Antibody variants against a phage XkdN-like protein

A tryptophan sat on a loop of our target, a few residues beyond a helix bearing a glutamate. The target was the phage XkdN-like protein from Exiguobacterium, and the binder was an antibody Fv, numbered here sequentially along each chain. However plausible they seem, all the structures and binding effects were computed, not measured.

The target sequence: MANQSLIEKLLKRQEEEVKVEVELKGLADTPFYVKLDKALYKELEKEASQTQGEKELPHSVYVERLDALVVVRSLHDHNENPVFTGELYEALGTWDATEIVKKVVTLAEELVIHQAAKECLGFIRLDKVKKENDALKN

The starting antibody: VH: QVQLVQSGAEVKKPGASVKVSCKAFGYNFTSGTMHWVRQAPGQGLEWVGWIHLVLGQTRYAQKFQGRVTMTRDTSISTAYMELSRLRSDDTAVYYCARSLWINFELTVSWGQGTMVTVSS VL: DIQMTQSPSSVSASVGDRVTIACQASQYISDQLNWYQQRPGKAPQLLIYKASTLQSGVPSRFSGSGSGTDFTLTINSLQPEDFATYYCQQRYNQPYTFGGGTKLEIK

The predicted pose of the binder on its target:
């Protein structure tokens, strides 16, 4: 019975869509969604690691690319449509995620999206823990 | 089907200007961008720039900055490219090409081309 | 500007042959590479975008591969209508530069 319950829980995980609702009031009053599962994240890691020639990519460049790719590839609007589309990339003149994020995403918005992305991947948000601890003190 | 029809061939002297039109049929200017690409005789393709058909935003290759102006008139579904201070090496066929992205799917439709000849 | 280098500049082949055309970018362009076909006296037509995605209506004998800087267009079982000039174009950063072209001629 306990073994069957664990099997059922693991099988249900295959069906779950991994998304987190966020507020980005500087862009709209409507909700946004960060959608990021393990498969997509592995694809973004592969894309961020791309090099030109034989030189290894500096870690700081890899991190910057990956952080930017998470923002542009995971963010969806209230209808769950991608926010960053081919039309937007063409209007900005680039498909380079690091340049896009520099041009049109605030640092505060990056922080919100990245915290939601960590939550998509199963990490606990530190602000939730702090809020719970503060509530207990009152 | 989207069809792009361009204005007719032009012969110009050095120092003059040319304005090429590109009229869309079967498509309203409600999205997408119009690119301009030229091809000198016997040569390859060269990107000149683009205009956003709704917003009017433009981008030009550095080579053409200060000499090219792209506009559009949404009421008649027509885009324009004007090239000024013409030189003999501007002799080329000029194509309009509409790009439309829906999320990550791209379509591109081309006009028939407009021959611009610059000779003294 | 990103320079695009195509090779070969021309190739002679027979109907039924398999032909490959290479395109190399001077810097990283992700998968943002288009392939165009231009028949003599005609405007170019899009064959492939995002390196490997066939435009609707393009025959399956055309395929594209690559990412980053090195890309390939492959035509399997060459047909008479495939004798044309082929161009790559990067759409990663403006200006959207083209390769020099590859003329495919009947042997």
């Amino acid at each position: 019975m306990a073994n069957q319950s664990l099997i059922e829980k693991l099988l249900k995980r295959q069906e779950e869509e991994v998304k987190v609702e966020v507020e980005l009031k500087g862009l709209a009053d409507t909700p946004f969604y960060v959608k990021l599962d393990k498969a997509l994240y592995k694809e973004l890691e592969k894309e961020a690691s791309q090099t030109q020639g034989e030189k290894e990519l500096p870690h700081s460049v890899y991190v910057e690319r990956l952080d930017a790719l998470v923002v542009v590839r995971s963010l969806h609007d209230h209808n769950e449509n991608p926010v960053f589309t081919g039309e937007l990339y063409e209007a900005l003149g680039t498909w380079d995620a690091t340049e896009i994020v520099k041009k049109v995403v605030t640092l505060a918005e990056e922080l919100v999206i990245h915290q939601a992305a960590k939550e998509c991947l199963g990490f606990i948000r530190l602000d939730k823990v702090k809020k719970e601890n503060d509530a207990l003190k009152n | 089907q989207v069809q792009l029809v361009q204005s007719g061939a032009e012969v110009k002297k050095p120092g003059a200007s040319v304005k090429v039109s590109c009229k869309a049929f079967g498509y309203n200017f409600t999205s997408g961008t119009m690119h301009w690409v030229r091809q000198a005789p016997g040569q390859g393709l060269e990107w000149v720039g683009w205009i956003h058909l709704v917003l009017g935003q433009t981008r030009y290759a550095q080579k053409f900055q200060g000499r090219v102006t792209m506009t559009r008139d949404t009421s008649i579904s027509t885009a324009y490219m004007e090239l000024s201070r013409l030189r003999s090496d501007d002799t080329a066929v000029y194509y309009c090409a509409r790009s439309l992205w829906i999320n990550f799917e791209l379509t591109v439709s081309w006009g028939q081309g407009t021959m611009v000849t610059v000779s003294s | 500007d990103i320079q695009m280098t195509q090779s070969p500049s021309s190739v002679s082949a027979s109907v039924g042959d398999r032909v490959t055309i290479a395109c190399q970018a001077s810097q990283y362009i992700s998968d943002q590479l288009n392939w165009y076909q231009q028949r003599p006296g005609k405007a170019p037509q899009l064959l492939i975008y995002k390196a490997s995605t066939l435009q609707s209506g393009v025959p399956s004998r055309f395929s594209g591969s690559g990412s980053g800087t090195d890309f390939t267009l492959t035509i399997n079982s060459l047909q008479p209508e495939d004798f044309a000039t082929y161009y790559c174009q990067q759409r990663y950063n403006q200006p959207y530069t083209f390769g020099g072209g590859t003329k495919l001629e009947i042997k």

At the outset, heavy-chain T33, H35 and W101 hydrogen-bonded to that glutamate, target E90, and light-chain R91 formed a salt bridge with it. The tryptophan, target W95, lay against heavy-chain W101 and light-chain Q32 and Y92. Each round began from the best variant so far, which I'll call the working design.

In round one, heavy-chain F104->E made the modelled antibody stickier toward the target. In the third heavy-chain loop, phenylalanine had rested on target P82; glutamate instead lay against T85 and hydrogen-bonded to the backbone of G86. An acidic group probably suited this spot because backbone amides are exposed where a helix begins. Light-chain Q27 also gained contact with target Q52, and the substitution was kept.

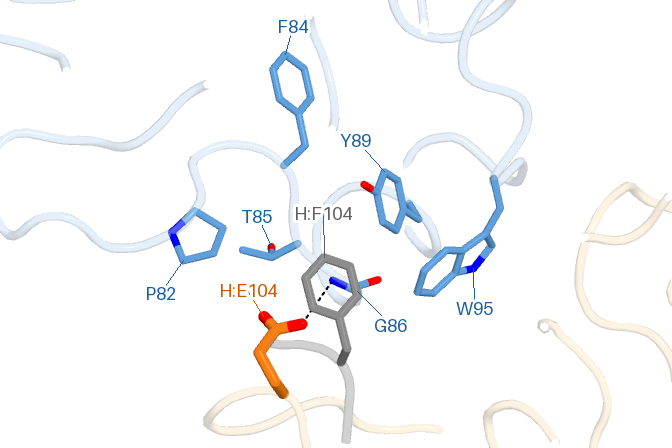
Heavy-chain F104->E near target P82, T85 and G86, with the old side chain gray, the new one orange and target residues blue. Throughout, dashed lines are the polar contacts of just the one model drawn; some don't hold up in repeat predictions, and the text doesn't count them.

After light-chain S30->D and Y92->F in round two, predicted affinity stood far below that of the working design. Serine had grazed target E47, while tyrosine had lain against target W95 and D96. The variant had no reliable placement. Charge repulsion from E47 or loss of the tyrosine hydroxyl could have been responsible.

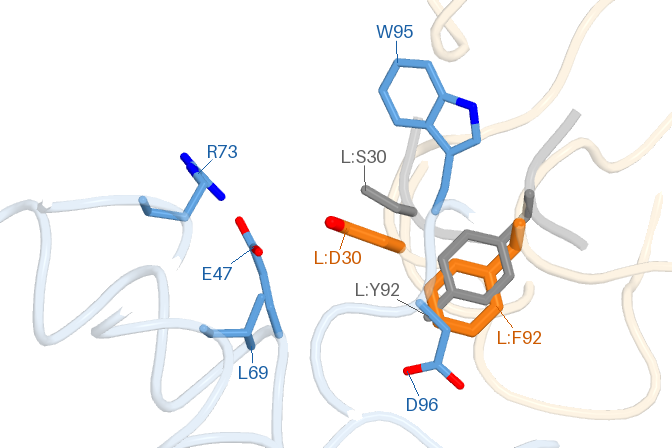
Light-chain S30->D and Y92->F with target E47, W95 and D96.

Round three brought light-chain Q27->L and N93->P, which were predicted to make binding far weaker. Glutamine had touched target Q52, and asparagine had hydrogen-bonded to target T94. No trustworthy complex emerged. Proline lacks a polar side chain and may have distorted the third light-chain loop, though its effect was not isolated.

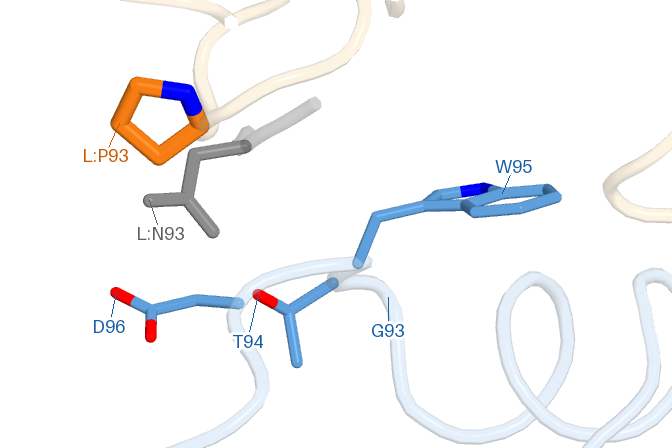
Light-chain N93->P, laid onto the earlier design's pose, with target T94 and W95.

Round four, heavy-chain W101->N with light-chain Y96->L, amounted to a large computed setback. The tryptophan had covered target G86, E87 and W95 and hydrogen-bonded to E90, whereas the tyrosine had only brushed target G93 and T94. The new arrangement was uncertain, but losing the broad indole ring seemed the likelier cause.

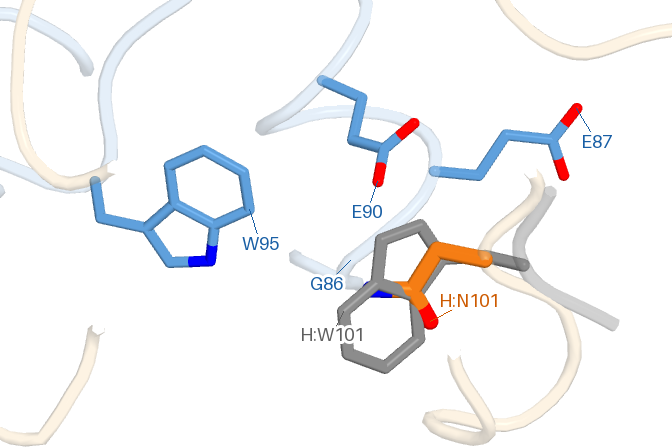
Heavy-chain W101->N with target G86, E87, E90 and W95.

In round five, light-chain Y92->N alone left the modelled antibody far less sticky, with no dependable pose. Tyrosine had paired its backbone with that of target W95 while packing against W95 and D96. Asparagine offers the same backbone groups, so the missing ingredient was presumably the large aromatic side chain.

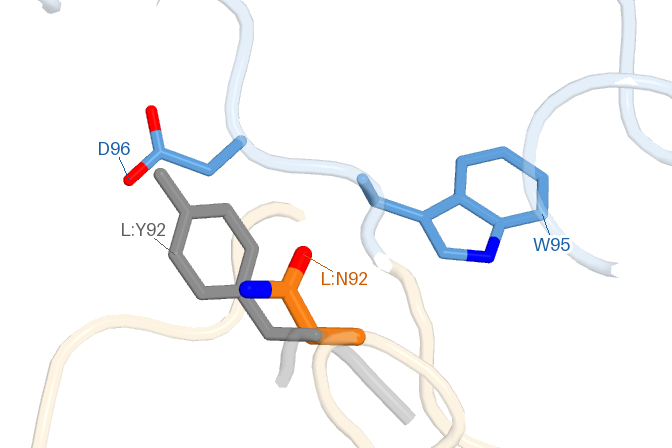
Light-chain Y92->N beside target W95 and D96.

With heavy-chain E104->D and light-chain R91->Q in round six, expected affinity fell below the working design's. Aspartate, shorter by one carbon, kept neither of glutamate's contacts with target T85 and G86. Arginine, by then only skimming target E90 and W95, became a neutral residue skimming W95 alone. Light-chain Q27 also lost target Q52. Reach, charge or both may have mattered.

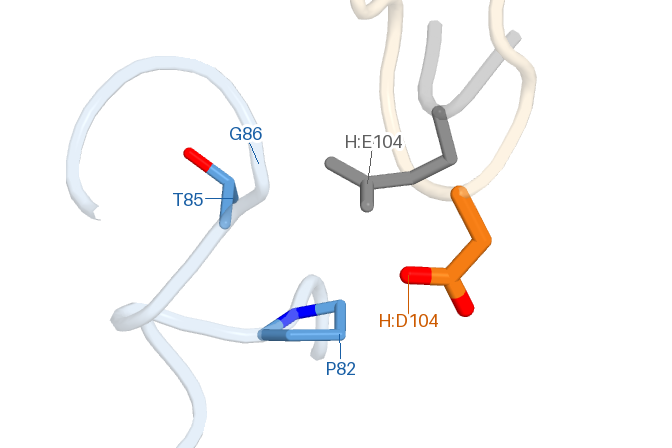
Heavy-chain E104->D near target P82, T85 and G86.

Round seven's heavy-chain S31->G and L100->N were predicted to weaken binding. Serine's faint contact with target E87 disappeared, and light-chain Q27 again parted from target Q52. Neither residue at heavy-chain position 100 engaged the target steadily, so the contacts explained little.

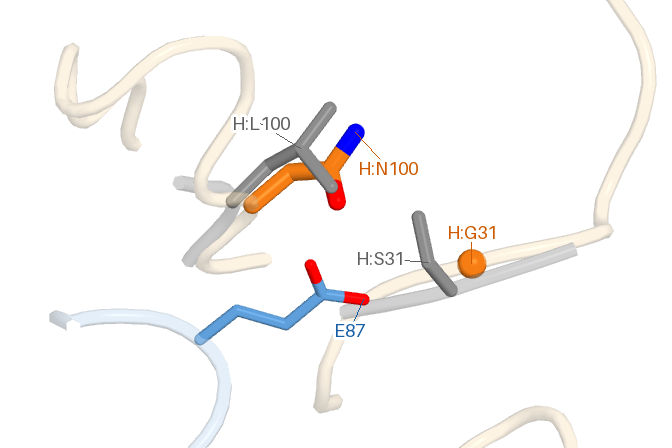
Heavy-chain S31->G and L100->N with target E87.

For round eight, heavy-chain R59->K with light-chain Y92->D, the computed verdict was a large setback. Arginine had been in only marginal contact with target L92, and the variant could not be placed with confidence. Aspartate removed the ring beside target W95 and may have repelled D96, although the pairing left the blame unsettled.

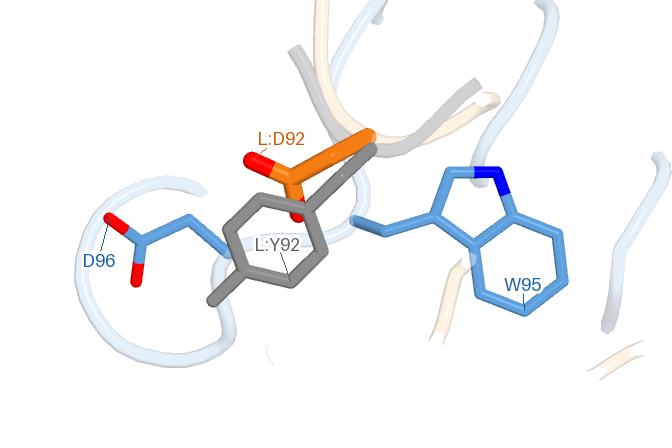
Light-chain Y92->D beside target W95 and D96.

In round nine, heavy-chain W101->M and light-chain Y92->W rendered the antibody less sticky in the model. The new tryptophan preserved tyrosine's contacts. Methionine lay against target G86, E90 and W95, but lacked the hydrogen bond to E90 and the contact with E87. Heavy-chain T33 also lost its hold on target E90, and heavy-chain E104 came away from target T85. The losses thus pointed toward methionine, without proving it responsible.

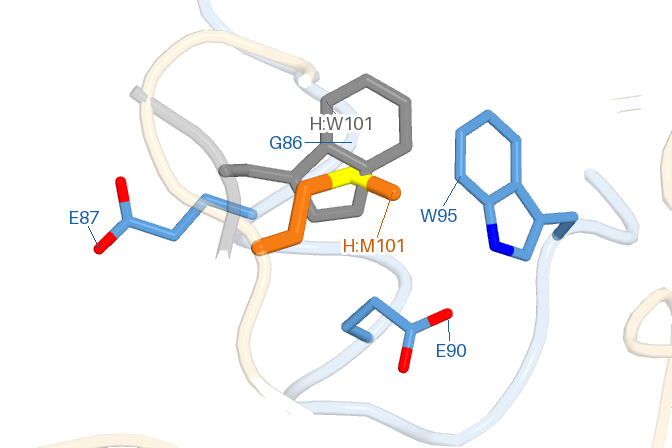
Heavy-chain W101->M with target G86, E87, E90 and W95.

After heavy-chain S99->N and light-chain Q94->L in round ten, predicted affinity stood about level with the working design's. Asparagine hydrogen-bonded to target E90, which serine had scarcely reached, but heavy-chain W101 lost its own bond there, perhaps an even trade. Leucine rested on target G93 as glutamine had. Neither substitution was carried forward from this round.

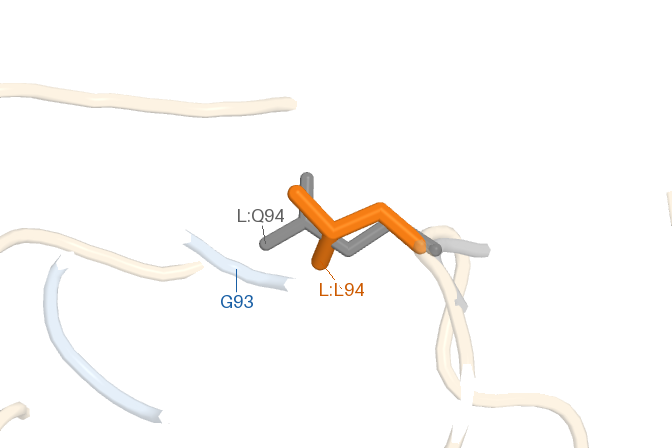
Light-chain Q94->L beside target G93.

Round eleven combined heavy-chain T33->Y and light-chain Q94->S, and the prediction was far weaker binding, with no credible complex. Threonine had nestled against target E90 and hydrogen-bonded to it, in a space where tyrosine was plausibly too bulky. Serine may also have offered target G93 less surface than glutamine did.

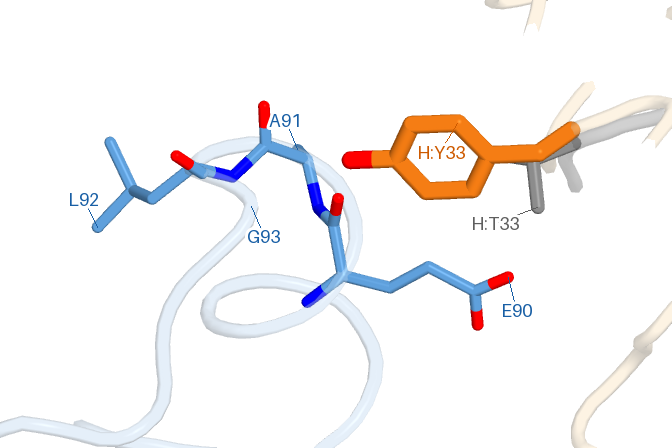
Heavy-chain T33->Y, laid onto the earlier design's pose, with target E90 and A91.

Round twelve, heavy-chain S31->R with light-chain Q94->L, came out as a computed improvement. In the first heavy-chain loop, serine had hardly reached target E87, but the long, positive arginine formed a salt bridge with it. Leucine kept the packing against target G93 and added a hydrogen bond between their backbones, while light-chain Q27 lost target Q52. The salt bridge was an attractive explanation, but neither substitution was tested alone. Both entered the working design.

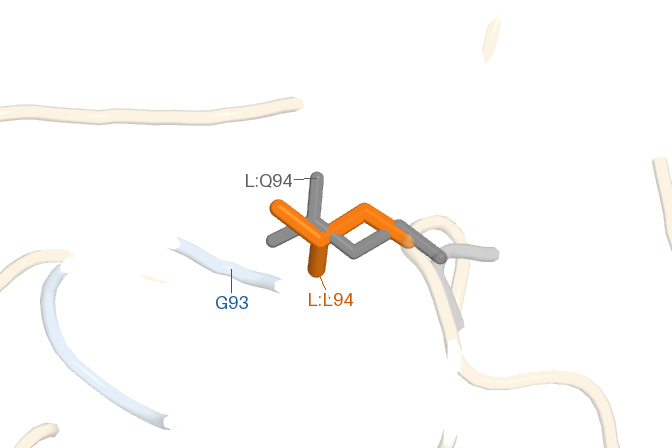
Light-chain Q94->L with target G93.

In round thirteen, light-chain S30->D and N93->E made the modelled antibody far less sticky, and its position became uncertain. Serine had been near target E47, and asparagine had bonded to target T94, close to D96. Both substitutions therefore put negative charge near acidic target residues, suggesting repulsion.

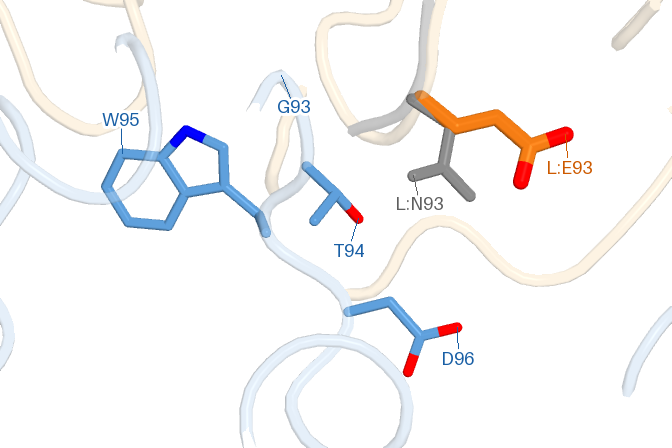
Light-chain N93->E, laid onto the earlier design's pose, with target T94, W95 and D96.

Following light-chain Y28->N and N93->P in round fourteen, expected affinity lay far below the working design's. Tyrosine had leaned on target Q50 and Q52, and the original asparagine had bonded to target T94. No reliable pose remained to inspect. Proline was again a suspect, though again it had company.

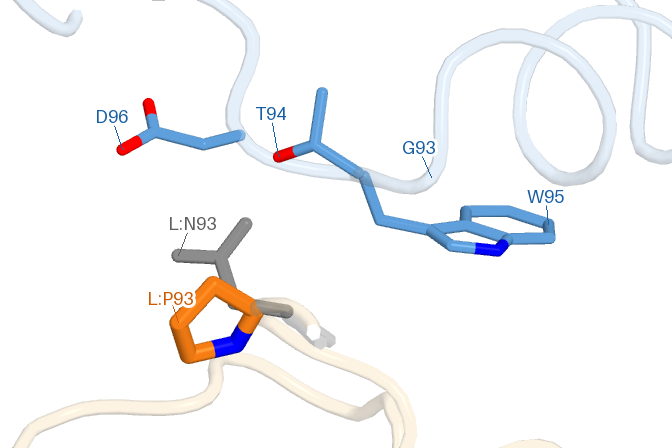
Light-chain N93->P, laid onto the earlier design's pose, with target G93, T94 and W95.

Round fifteen brought light-chain Y28->T and Y96->S, which were predicted to make binding far stronger. Threonine gave up tyrosine's packing with target Q52 but stayed against Q50 and hydrogen-bonded to it. The backbone of light-chain A25 gained a hydrogen bond to target Q52. Serine made no lasting contact where tyrosine had brushed target G93 and T94. Smaller side chains may have let the light chain settle closer, but the credit could not be divided. Both were kept.

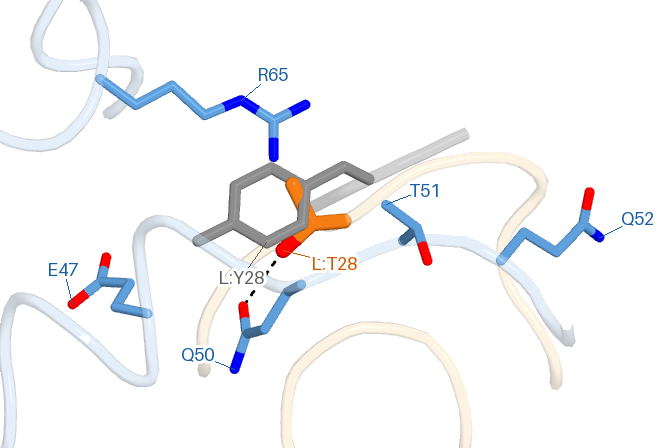
Light-chain Y28->T with target E47, Q50 and Q52.

That variant was the best overall, with predicted binding far stronger than at the start. It carried heavy-chain S31->R and F104->E, and light-chain Y28->T, Q94->L and Y96->S.

Its sequence: VH: QVQLVQSGAEVKKPGASVKVSCKAFGYNFTRGTMHWVRQAPGQGLEWVGWIHLVLGQTRYAQKFQGRVTMTRDTSISTAYMELSRLRSDDTAVYYCARSLWINEELTVSWGQGTMVTVSS VL: DIQMTQSPSSVSASVGDRVTIACQASQTISDQLNWYQQRPGKAPQLLIYKASTLQSGVPSRFSGSGSGTDFTLTINSLQPEDFATYYCQQRYNLPSTFGGGTKLEIK

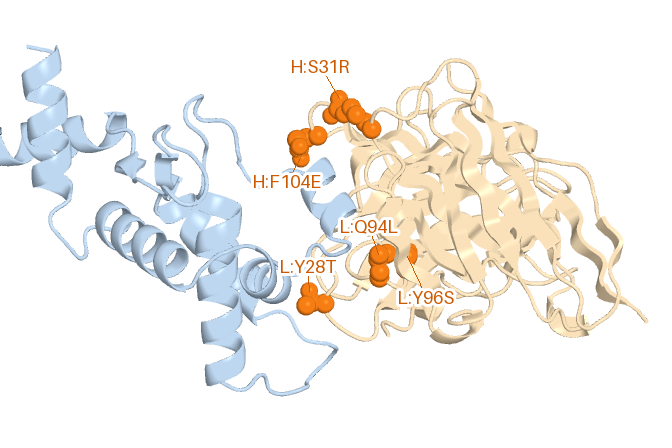
The whole final complex, with the target pale blue, the antibody pale orange and side chains that differ from the start as orange spheres.

So what did this target want? The predictions favored a polar cradle for target E90, built from heavy-chain T33, H35, S99 and W101 and the positive light-chain R91. Around target W95 they favored large aromatics, heavy-chain W101 and light-chain Y92, with light-chain N93 bonding to target T94 and light-chain L94 pairing backbones with target G93. At the edges, the preferred design had a long positive side chain at heavy-chain 31 for target E87, glutamate at heavy-chain 104 for the backbone of target G86, threonine at light-chain 28 for target Q50, and a small residue at light-chain 96.

The clearest thing to avoid was trading the ring at light-chain 92 for a small polar group. On the less certain evidence of paired substitutions, the predictions also disfavored replacing heavy-chain W101, adding bulk at heavy-chain 33, shortening heavy-chain E104, putting proline at light-chain 93, and placing acids at light-chain 30 or 93, where the target already carried negative charge nearby.